# Lab notebook: a three-helix minibinder against FlhC

The binder covers a largely greasy patch of the target, where leucines, alanines and aromatic rings from several helices lie beside a short strand and a few loops. Polar and charged groups dot the patch. The target is FlhC, a flagellar transcriptional activator from Pseudomonas; the binder is an 84-residue minibinder of three helices. Everything below, structures and outcomes alike, is computed; no binding has been measured.

Target sequence: MDNAALIDMMVKAGFRCTIITLHTELTAKQVTSARKRLNVVSRGGSGPLPLGSRILASKARVIEAALFMGAYLRGARKPLLGVDVEAVIAAHQSYLGYREALNFTPTECLSIDEAWVVAREYRSKDLVMRACRCCQLTYVALTSTNKSTCPYCSQSVVKDRFHCDVNDAAMSDRPAEELLALALNIQQLTNWGYSSHEIMKQLGLNQPEYLTALELLDYKDVERREIVALYPAGDQLVRALVSQESMPLLRSA

Starting binder: MSRKELKKRLKDELFDVKALAVQLINRAHAGFIDAQTRRIRRRLRRAIRRVIRLYRRLIREGGEDSDENREELAFYERFLRALE

In silico complex, binder last:
């Protein structure tokens, strides 16, 4: 993407001047000019960007961040090497749609700037995704905390609050398209902090299948948006599980 | 159960609904169509049913029959139907 397209995208998304200048190398005056050209009203938002520790100060905010991070890690290319601004914008738009459909309170909403900070702190490894050993749910955690408790169950040893029956059925030879779809799942579970053993158990893979799927991840085809098309269940499943068309109707009453 | 106790339970159950819904969305986006995802969906449905029962009790027994509470109840009733 050329710099002019990036400028327009970031200005339209409503980023602070500081963030726009980091990615586009514009001066503050040039950002002001771009905002006038694009008819974007400056919203204020001066002062230092919040730290991830301030963003994640409550259990409610951790849930908000988890929703954003799920979408971001799906779309971002190499999220540990840089902040993928295009993916931040797309993930934030998806996040806003889902939080509205799920009736989340307005006061806990992450701004686009806060979403960018979360993505940056994931890149710098100050913020990670973890899987709770007790309830198996994933959450966003800061690496600087001595011991983080799971925000969902609060107790790592309390028995069976979320009882999980993982299928151990071995999967036989699969077509490459199916293994490619599973490779996307493996990538996401890895990003969420699951070990290889946990991933194989959750997906019902034997070791040869897991290693074959990892080899497919090394090819650039896994990084393409064509992989999303080869695994259409993402959109269909979301529509079936939490319908966005149904959610607007639920709120219009 | 007292009104105060109903509100405390409702707050806890609403947190569970939000947490499970986020997990379900994130697993669906990643394309995980597995037993864990089905388990999360079942848990979400159960949590929503508990929220519905608590709102009904709050309206009837807790003296909190308001437009806001009726609107919230209706939302979770629709949410449960959308998960069927």
């Amino acid at each position: 993407m050329d710099n002019a397209a990036l400028i327009d995208m970031m200005v339209k998304a409503g980023f602070r001047c500081t963030i726009i200048t980091l990615h586009t190398e514009l001066t503050a005056k040039q950002v002001t000019s771009a905002r006038k050209r694009l008819n974007v009203v400056s919203r204020g938002g001066s002062g230092p960007l919040p730290l991830g520790s301030r963003i994640l100060a409550s259990k409610a905010r951790v849930i908000e961040a988890a929703l954003f991070m799920g979408a971001y890690l799906r779309g971002a290319r190499k999220p540990l090497l840089g902040v993928d601004v295009e993916a931040v914008i797309a993930a934030h738009q998806s996040y806003l749609g889902y939080r509205e459909a799920l009736n989340f309170t307005p006061t806990e909403c992450l701004s686009i700037d806060e979403a960018w900070v979360v993505a940056r702190e994931y890149r710098s490894k100050d913020l990670v995704m973890r899987a709770c050993r007790c309830c198996q749910l994933t959450y966003v955690a800061l690496t600087s905390t001595n011991k983080s408790t799971c925000p969902y169950c609060s107790q790592s040893v309390v028995k069976d609050r979320f009882h999980c029956d993982v299928n151990d059925a071995a999967m036989s030879d699969r077509p490459a398209e199916e293994l490619l779809a599973l490779a996307l799942n493996i990538q996401q579970l890895t990003n969420w902090g699951y070990s290889s053993h946990e991933i194989m158990k959750q997906l019902g893979l034997n070791q040869p299948e897991y290693l074959t799927a990892l080899e497919l991840l090394d090819y650039k085809d896994v990084e393409r948006r064509e992989i999303v098309a080869l695994y259409p269940a993402g959109d269909q499943l979301v529509r079936a599980l939490v319908s966005q068309e149904s959610m607007p109707l639920l709120r219009s009453a | 159960m007292s009104r105060k106790e109903l509100k405390k339970r409702l707050k806890d159950e609403l947190f569970d609904v939000k947490a499970l819904a986020v997990q379900l969305i994130n697993r669906a986006h990643a394309g995980f169509i597995d037993a864990q995802t089905r388990r999360i969906r079942r848990r979400l449905r159960r949590a929503i049913r508990r929220v519905i029962r608590l709102y009904r009790r709050l309206i009837r027994e807790g003296g909190e029959d308001s437009d806001e509470n009726r609107e919230e109840l209706a939302f979770y009733e629709r949410f449960l139907r959308a998960l069927e």

In the starting model, binder helix 1 does most of the work. Phe15 meets target Lys59, Ile63, Pro151 and Tyr152; Val22 and Ile25 reach the greasy centre around Leu67 and Leu102; Phe32, in the loop after the helix, covers Asn185, Gln188, Leu189 and Trp192. Helix 3 adds Glu72, Phe75 and Phe79 near Leu102 and Asn103. Each mutant below is built on the current lead and compared with it.

## 1. Arg41, Phe75 and Ala82

This mutant has leucine in place of Arg41, tryptophan in place of Phe75 and isoleucine in place of Ala82. The predicted binding is essentially unchanged, so the current lead stays as it is. Trp75 keeps the contacts of Phe75 with target Leu102 and Asn103, while Ile82 turns a faint touch on Leu241 into firm contact with Leu241 and Gln244. Residue 41 faces no target residue either way. Phe79 loses Leu102, which may offset the new contacts.

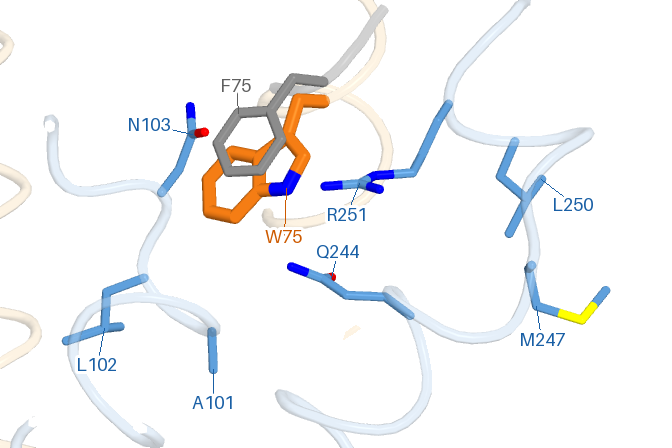
Tryptophan (orange) in place of the binder's Phe75 (gray), with target residues including Leu102, Asn103 and Gln244 in blue. In every panel, a dashed line is a polar contact in that particular model; the text goes by what most predictions agree on, which may be fewer bonds.

## 2. Ala19 and Arg78

Arginine in place of Ala19 joins glutamate in place of Arg78. A large predicted loss follows, and the current lead is kept. Ala19 rests on target Tyr152; Arg19 keeps that contact and adds a hydrogen bond to the backbone of Tyr152. Residue 78 touches nothing before or after. The binder settles differently, however, and Phe32 loses Asn185 and Trp192. Arginine's much greater size probably fits poorly where alanine sat.

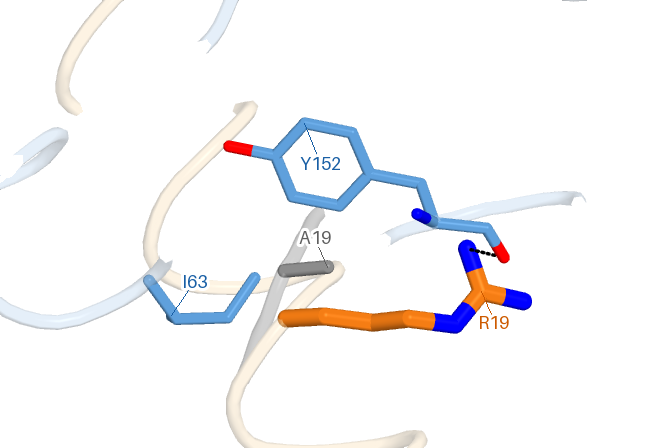
Arginine in place of the binder's Ala19, beside target Ile63 and Tyr152.

## 3. Ala19, Ile25 and Ala28

The mutations here are leucine in place of Ala19, arginine in place of Ile25 and tyrosine in place of Ala28. The modelled interaction gets far weaker, and none of the three is carried forward. In the current lead, Ile25 sits against target Leu67, Tyr98 and Leu102, and Ala28 lies close to Ala233 and Gly234. The mutant's placement on the target is too uncertain for its new contacts to be read. A charged arginine among such greasy neighbours is a likely problem, but the mutations are not separated.

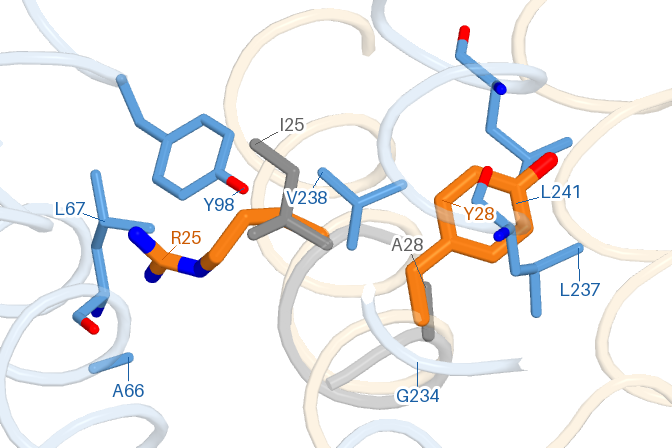
Arginine in place of Ile25 and tyrosine in place of Ala28, laid onto the earlier design's pose near target Leu67, Tyr98 and Gly234.

## 4. Phe15, Val22 and Ala30

Isoleucine in place of Phe15, tyrosine in place of Val22 and leucine in place of Ala30 are tried together. The modelled interface deteriorates badly, so the current lead stands. Ile15 retains only a slight touch on target Ile63, losing Lys59, Pro151 and Tyr152. Tyr22 still meets Ile63, Leu67 and Phe104 and gains hydrogen bonds to Glu64 and Arg99; Leu30 adds Trp192 to Gln188. The binder also shifts, costing Phe32 two contacts. Isoleucine's smaller, non-aromatic side chain may explain part of the loss.

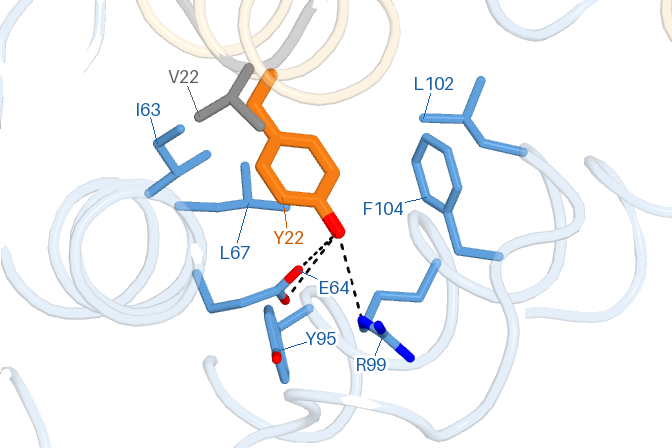
Tyrosine in place of the binder's Val22, among target Glu64, Leu67, Arg99 and Phe104.

## 5. Ala21, Phe32 and Arg78

This mutant combines leucine in place of Ala21, threonine in place of Phe32 and glycine in place of Arg78. The result is another large predicted loss, leaving the current lead unchanged. Leu21 keeps the contact of Ala21 with target Leu102, and residue 78 remains clear of the target. Thr32, by contrast, gives up Asn185, Gln188, Leu189 and Trp192 entirely, and the binder moves. Threonine is probably too small to replace the phenylalanine ring, though the other two mutations may contribute.

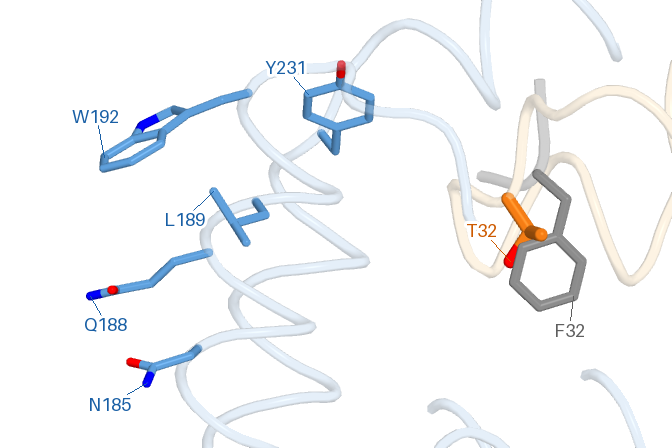
Threonine in place of the binder's Phe32, near target Asn185, Gln188, Leu189 and Trp192.

## 6. Lys7 and Gln36

Glutamate in place of Lys7 is paired with leucine in place of Gln36. The modelled interaction gets stronger, and both mutations enter the current lead. Position 7 has no target contact before or after. On helix 2, Gln36 only grazes target Cys135, Gln136, Cys164 and Gln202, whereas Leu36 settles against Gln136, Phe162 and Tyr194. A nonpolar side chain plausibly suits the two aromatic rings better, although the contribution of Glu7 is not tested alone.

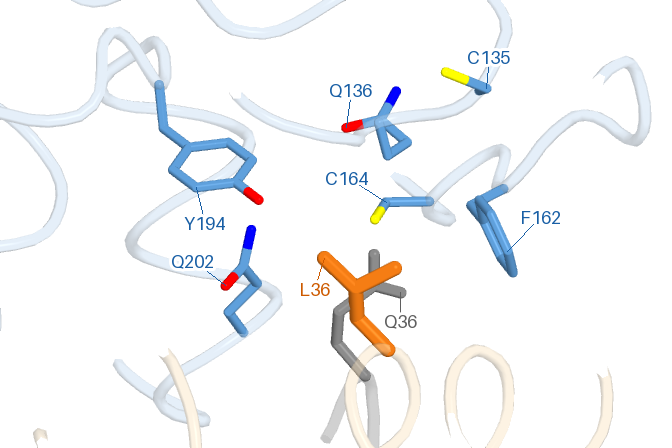
Leucine in place of the binder's Gln36, facing target Gln136, Phe162 and Tyr194.

## 7. His29 and Glu72

Here leucine stands in place of His29 and glutamine in place of Glu72. No clear change in binding is predicted, and the current lead is retained. His29 hydrogen-bonds to target Arg74 and also touches Val238; Leu29 gives up the hydrogen bond but keeps both neighbours and adds Tyr98. Gln72 preserves the hydrogen bond to Asn103. The greasy contact gained at position 29 may roughly repay the polar one lost.

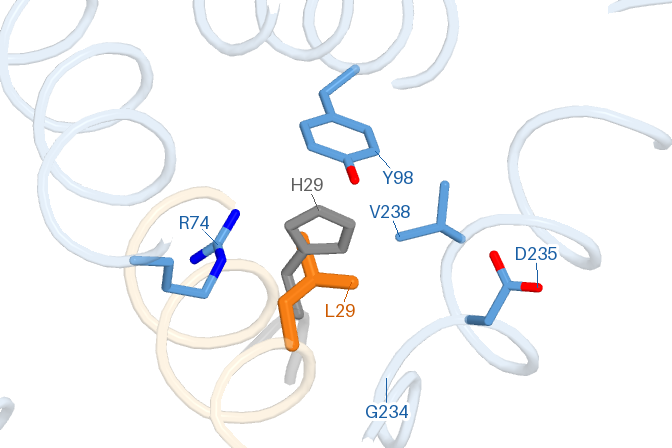
Leucine in place of the binder's His29, close to target Arg74, Tyr98 and Val238.

## 8. Asp16, Gln23 and His29

Methionine in place of Asp16, asparagine in place of Gln23 and leucine in place of His29 make up this mutant. It brings a predicted gain, and all three mutations join the current lead. Asp16 only brushes target Gln155, while Met16 lies against Tyr152, a pairing that suits its nonpolar side chain. Asn23 keeps Leu137 and its hydrogen bonds to Thr138, side chain and backbone, but loses the one to Tyr152. Leu29 again meets Arg74, Tyr98 and Val238. Which mutation matters most remains open.

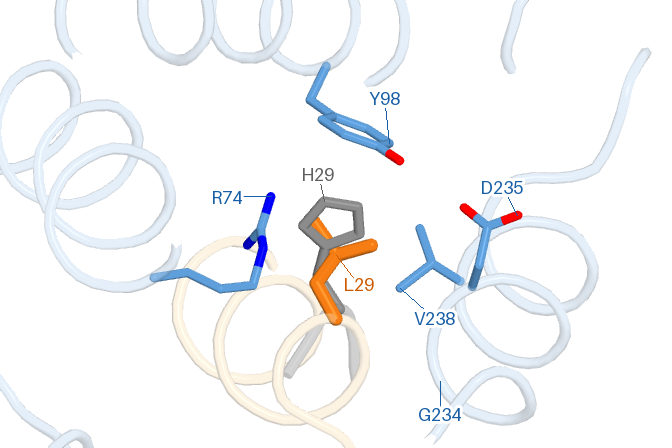
Leucine in place of the binder's His29, with target Arg74, Tyr98 and Val238 nearby.

## 9. Phe32, Arg57 and Glu72

The mutations are arginine in place of Phe32, glutamine in place of Arg57 and glutamine in place of Glu72. The modelled interaction holds level, so the current lead does not change. Arg32 loses all four target contacts of Phe32: Asn185, Gln188, Leu189 and Trp192. Residue 57 touches nothing, and Gln72 keeps its hydrogen bond to Asn103. The binder shifts and Leu29 gains Ala71, but these contacts do not explain why so large a loss at position 32 goes unpunished.

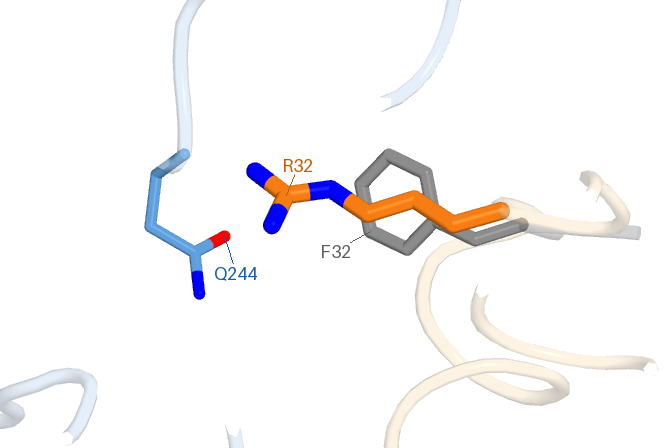
Arginine in place of the binder's Phe32, with the old binder laid onto the new pose and target Gln244 drawn.

## 10. Lys18, Asn23 and Arg78

Arginine in place of Lys18, glutamine in place of Asn23 and glutamine in place of Arg78 leave the predicted binding about where it was. The current lead stays. Arg18 keeps target Ile63 and Phe104 and adds a hydrogen bond to the backbone of Asn103. Gln23 retains Leu137 and both hydrogen bonds to Thr138, and residue 78 stays out of contact. Both swaps at the interface preserve charge or polarity, which probably helps them pass.

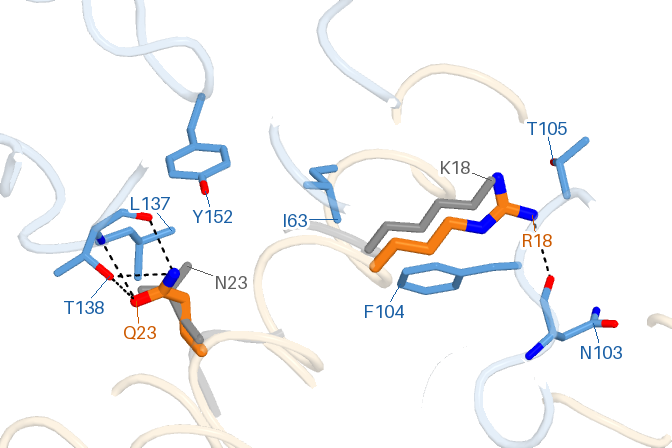
Glutamine in place of Asn23 and arginine in place of Lys18, near target Ile63, Asn103, Phe104 and Thr138.

## 11. Ala30, Leu36 and Phe79

Glycine replaces Ala30, tyrosine stands in place of Leu36, and tryptophan in place of Phe79. The modelled interface neither improves nor deteriorates noticeably; the current lead remains. Gly30 loses target Trp192, and Tyr36 exchanges Gln136 for Gln202. Trp79 keeps Leu102, adds Leu241 and hydrogen-bonds to the backbone of Leu241, while Phe75 loses Leu102. Gains and losses may simply balance.

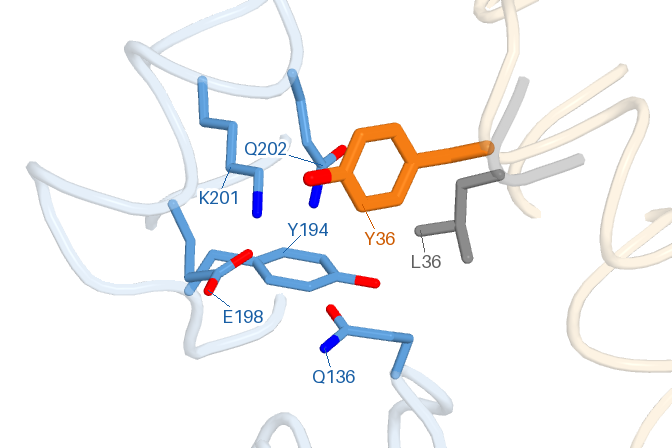
Tyrosine in place of the binder's Leu36, near target Gln136, Tyr194 and Gln202.

## 12. Lys18, Arg43 and Tyr76

This mutant carries phenylalanine in place of Lys18, glycine in place of Arg43 and glutamine in place of Tyr76. A plain predicted loss results, and nothing is carried forward. Phe18 actually touches more of the target, adding Glu64 and Leu102 to Ile63 and Phe104. Faint touches by residues 43 and 76 vanish, and the binder shifts: Phe15 loses Pro151 and Tyr152, and Val22 loses Phe104. Losing the positive charge beside Glu64 may hurt, but the cause is not isolated.

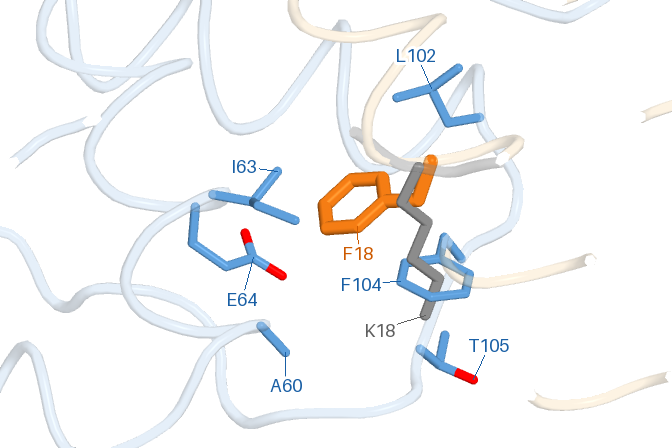
Phenylalanine in place of the binder's Lys18, among target Ile63, Glu64, Leu102 and Phe104.

## 13. Ile25, Ile33 and Phe79

Valine in place of Ile25, aspartate in place of Ile33 and methionine in place of Phe79 are tested as a set. Predicted binding barely moves, and the current lead is kept. Val25 holds target Tyr98 but loses Leu102, as expected of a shorter side chain. Asp33 drops a faint touch on Gly234, and Met79 only grazes Leu102 and Gln244. Tyr76 picks up a hydrogen bond to Asn103.

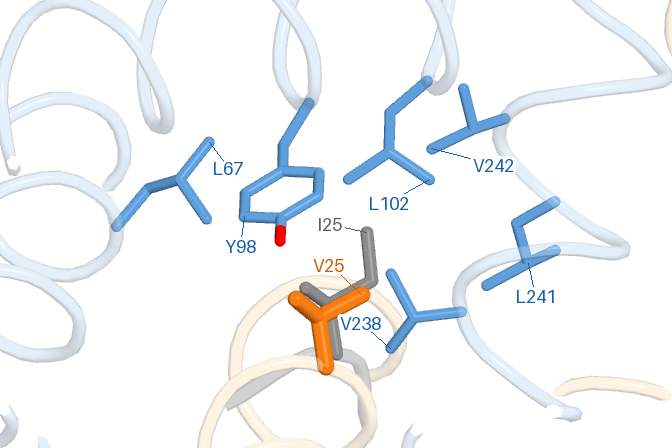
Valine in place of the binder's Ile25, near target Leu67, Tyr98 and Leu102.

## 14. Arg45 and Phe79

With methionine in place of both Arg45 and Phe79, the modelled interaction is neither stronger nor weaker to any clear degree. The current lead stands. Met79 trades target Leu102 for Leu241, one greasy partner for another, which fits the flat outcome. Residue 45 has no target contact in either version, and Arg78 gains a hydrogen bond to Gln244.

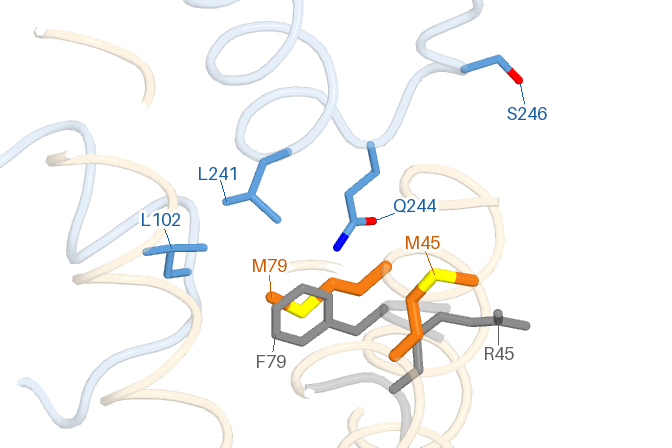
Methionine in place of Phe79 and of Arg45, with target Leu102, Leu241 and Gln244 drawn.

## 15. Ile25 and Asp67

Valine in place of Ile25 returns, now beside glutamate in place of Asp67. Again there is no real predicted change, and the current lead is untouched. Val25 keeps target Tyr98 and loses Leu102. Residue 67 has no target contact, and its negative charge is conserved. The nonpolar character that valine shares with isoleucine is probably enough here.

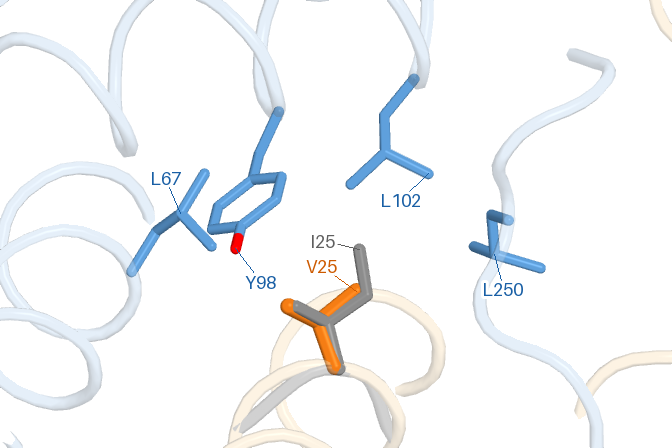
Valine in place of the binder's Ile25, with the old binder laid onto the new pose near target Leu67, Tyr98 and Leu102.

## 16. Met16, Leu24 and Leu83

Serine in place of Met16, tyrosine in place of Leu24 and tryptophan in place of Leu83 give a predicted tie with the current lead, which stays. Ser16 loses target Tyr152, and Trp83 loses Leu241; Tyr24 gives up only a faint touch on Leu241. As the binder shifts, Asn26 gains a hydrogen bond to Arg74 and Ala30 a contact with the same residue. These gains may compensate for the greasy contacts lost.

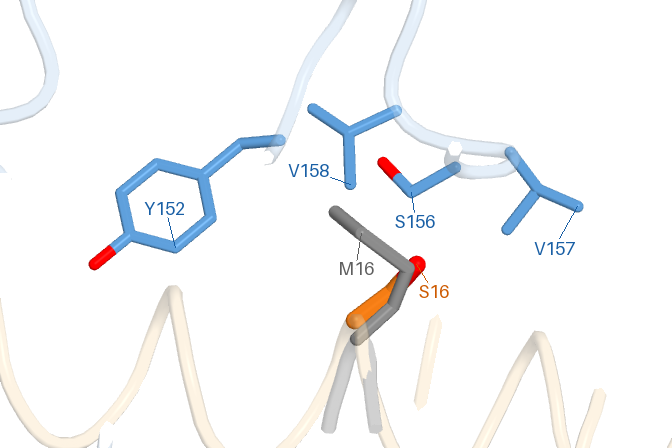
Serine in place of the binder's Met16, near target Tyr152, Ser156 and Val157.

## 17. Arg27 and Arg81

Tryptophan in place of Arg27 comes with lysine in place of Arg81. The modelled interaction gets weaker, and the current lead is retained. Arg27 lies on target Trp192 and hydrogen-bonds to Gln202; Trp27 keeps Trp192 and adds Leu189 but loses that hydrogen bond. Residue 81 touches nothing in either version. The binder shifts too, and Leu36 and Ile40 lose Gln136 and Leu137. Losing arginine's polar reach is a plausible cause.

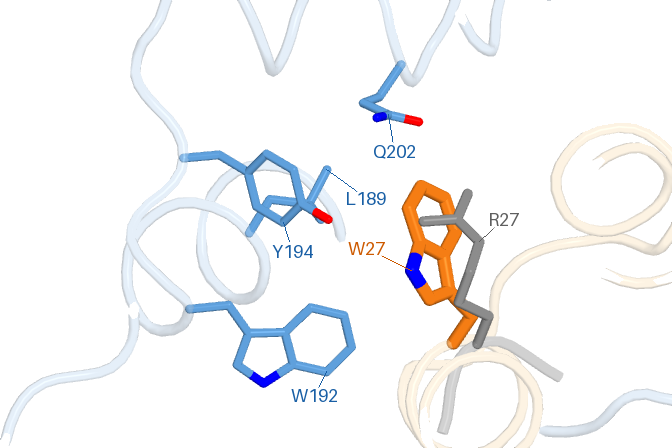
Tryptophan in place of the binder's Arg27, near target Leu189, Trp192 and Gln202.

## The final design

The best design by prediction is the mutant from entry 8. It carries Glu7, Met16, Asn23, Leu29 and Leu36, and its modelled interaction is stronger than that of the starting binder.

Final binder: MSRKELEKRLKDELFMVKALAVNLINRALAGFIDALTRRIRRRLRRAIRRVIRLYRRLIREGGEDSDENREELAFYERFLRALE

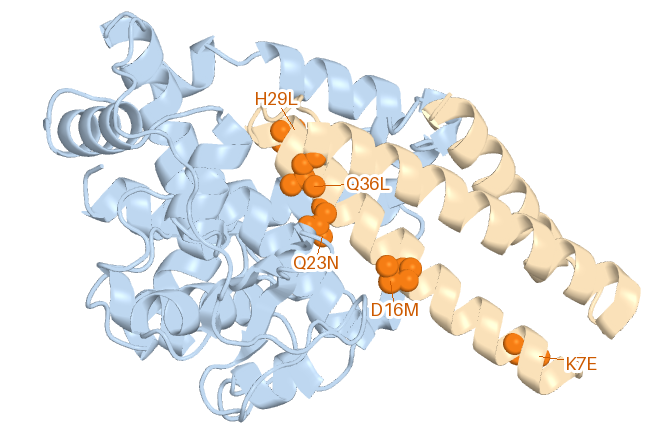
The whole final complex, with the target in pale blue, the binder in pale orange and the side chains that differ from the start as orange spheres.

## What this target wants from a binder

The predictions favor a helix 1 that keeps a greasy face on the target. Position 25 wants a nonpolar side chain: valine passes twice, while arginine appears only in a heavily losing mutant. Position 19 seems to want something small, since arginine and leucine both accompany large losses. Phe15 and Val22 look worth keeping, though their replacements were tried only together.

Polar groups belong at the edges. Position 23 accepts either glutamine or asparagine, both hydrogen-bonding to target Thr138. A positive charge suits position 18, and Arg27 is best left alone on present evidence. At position 72, glutamine serves as well as glutamate beside Asn103.

Some positions are forgiving. Leucine at 36 arrives with a gain, and tyrosine there costs nothing clear; phenylalanine, tryptophan and methionine all pass at 79. Leucine at 29 is acceptable, but its own benefit is unproven, as is that of Met16, which serine replaces without a clear penalty. Position 32 stays unresolved: threonine comes with a large loss, arginine with none.

What the predictions advise against is charge in the greasy centre, bulk at position 19, and trusting contact gains alone: several mutants gain contacts and still weaken. Most mutations were tested in company, so these lessons are leads to test one at a time.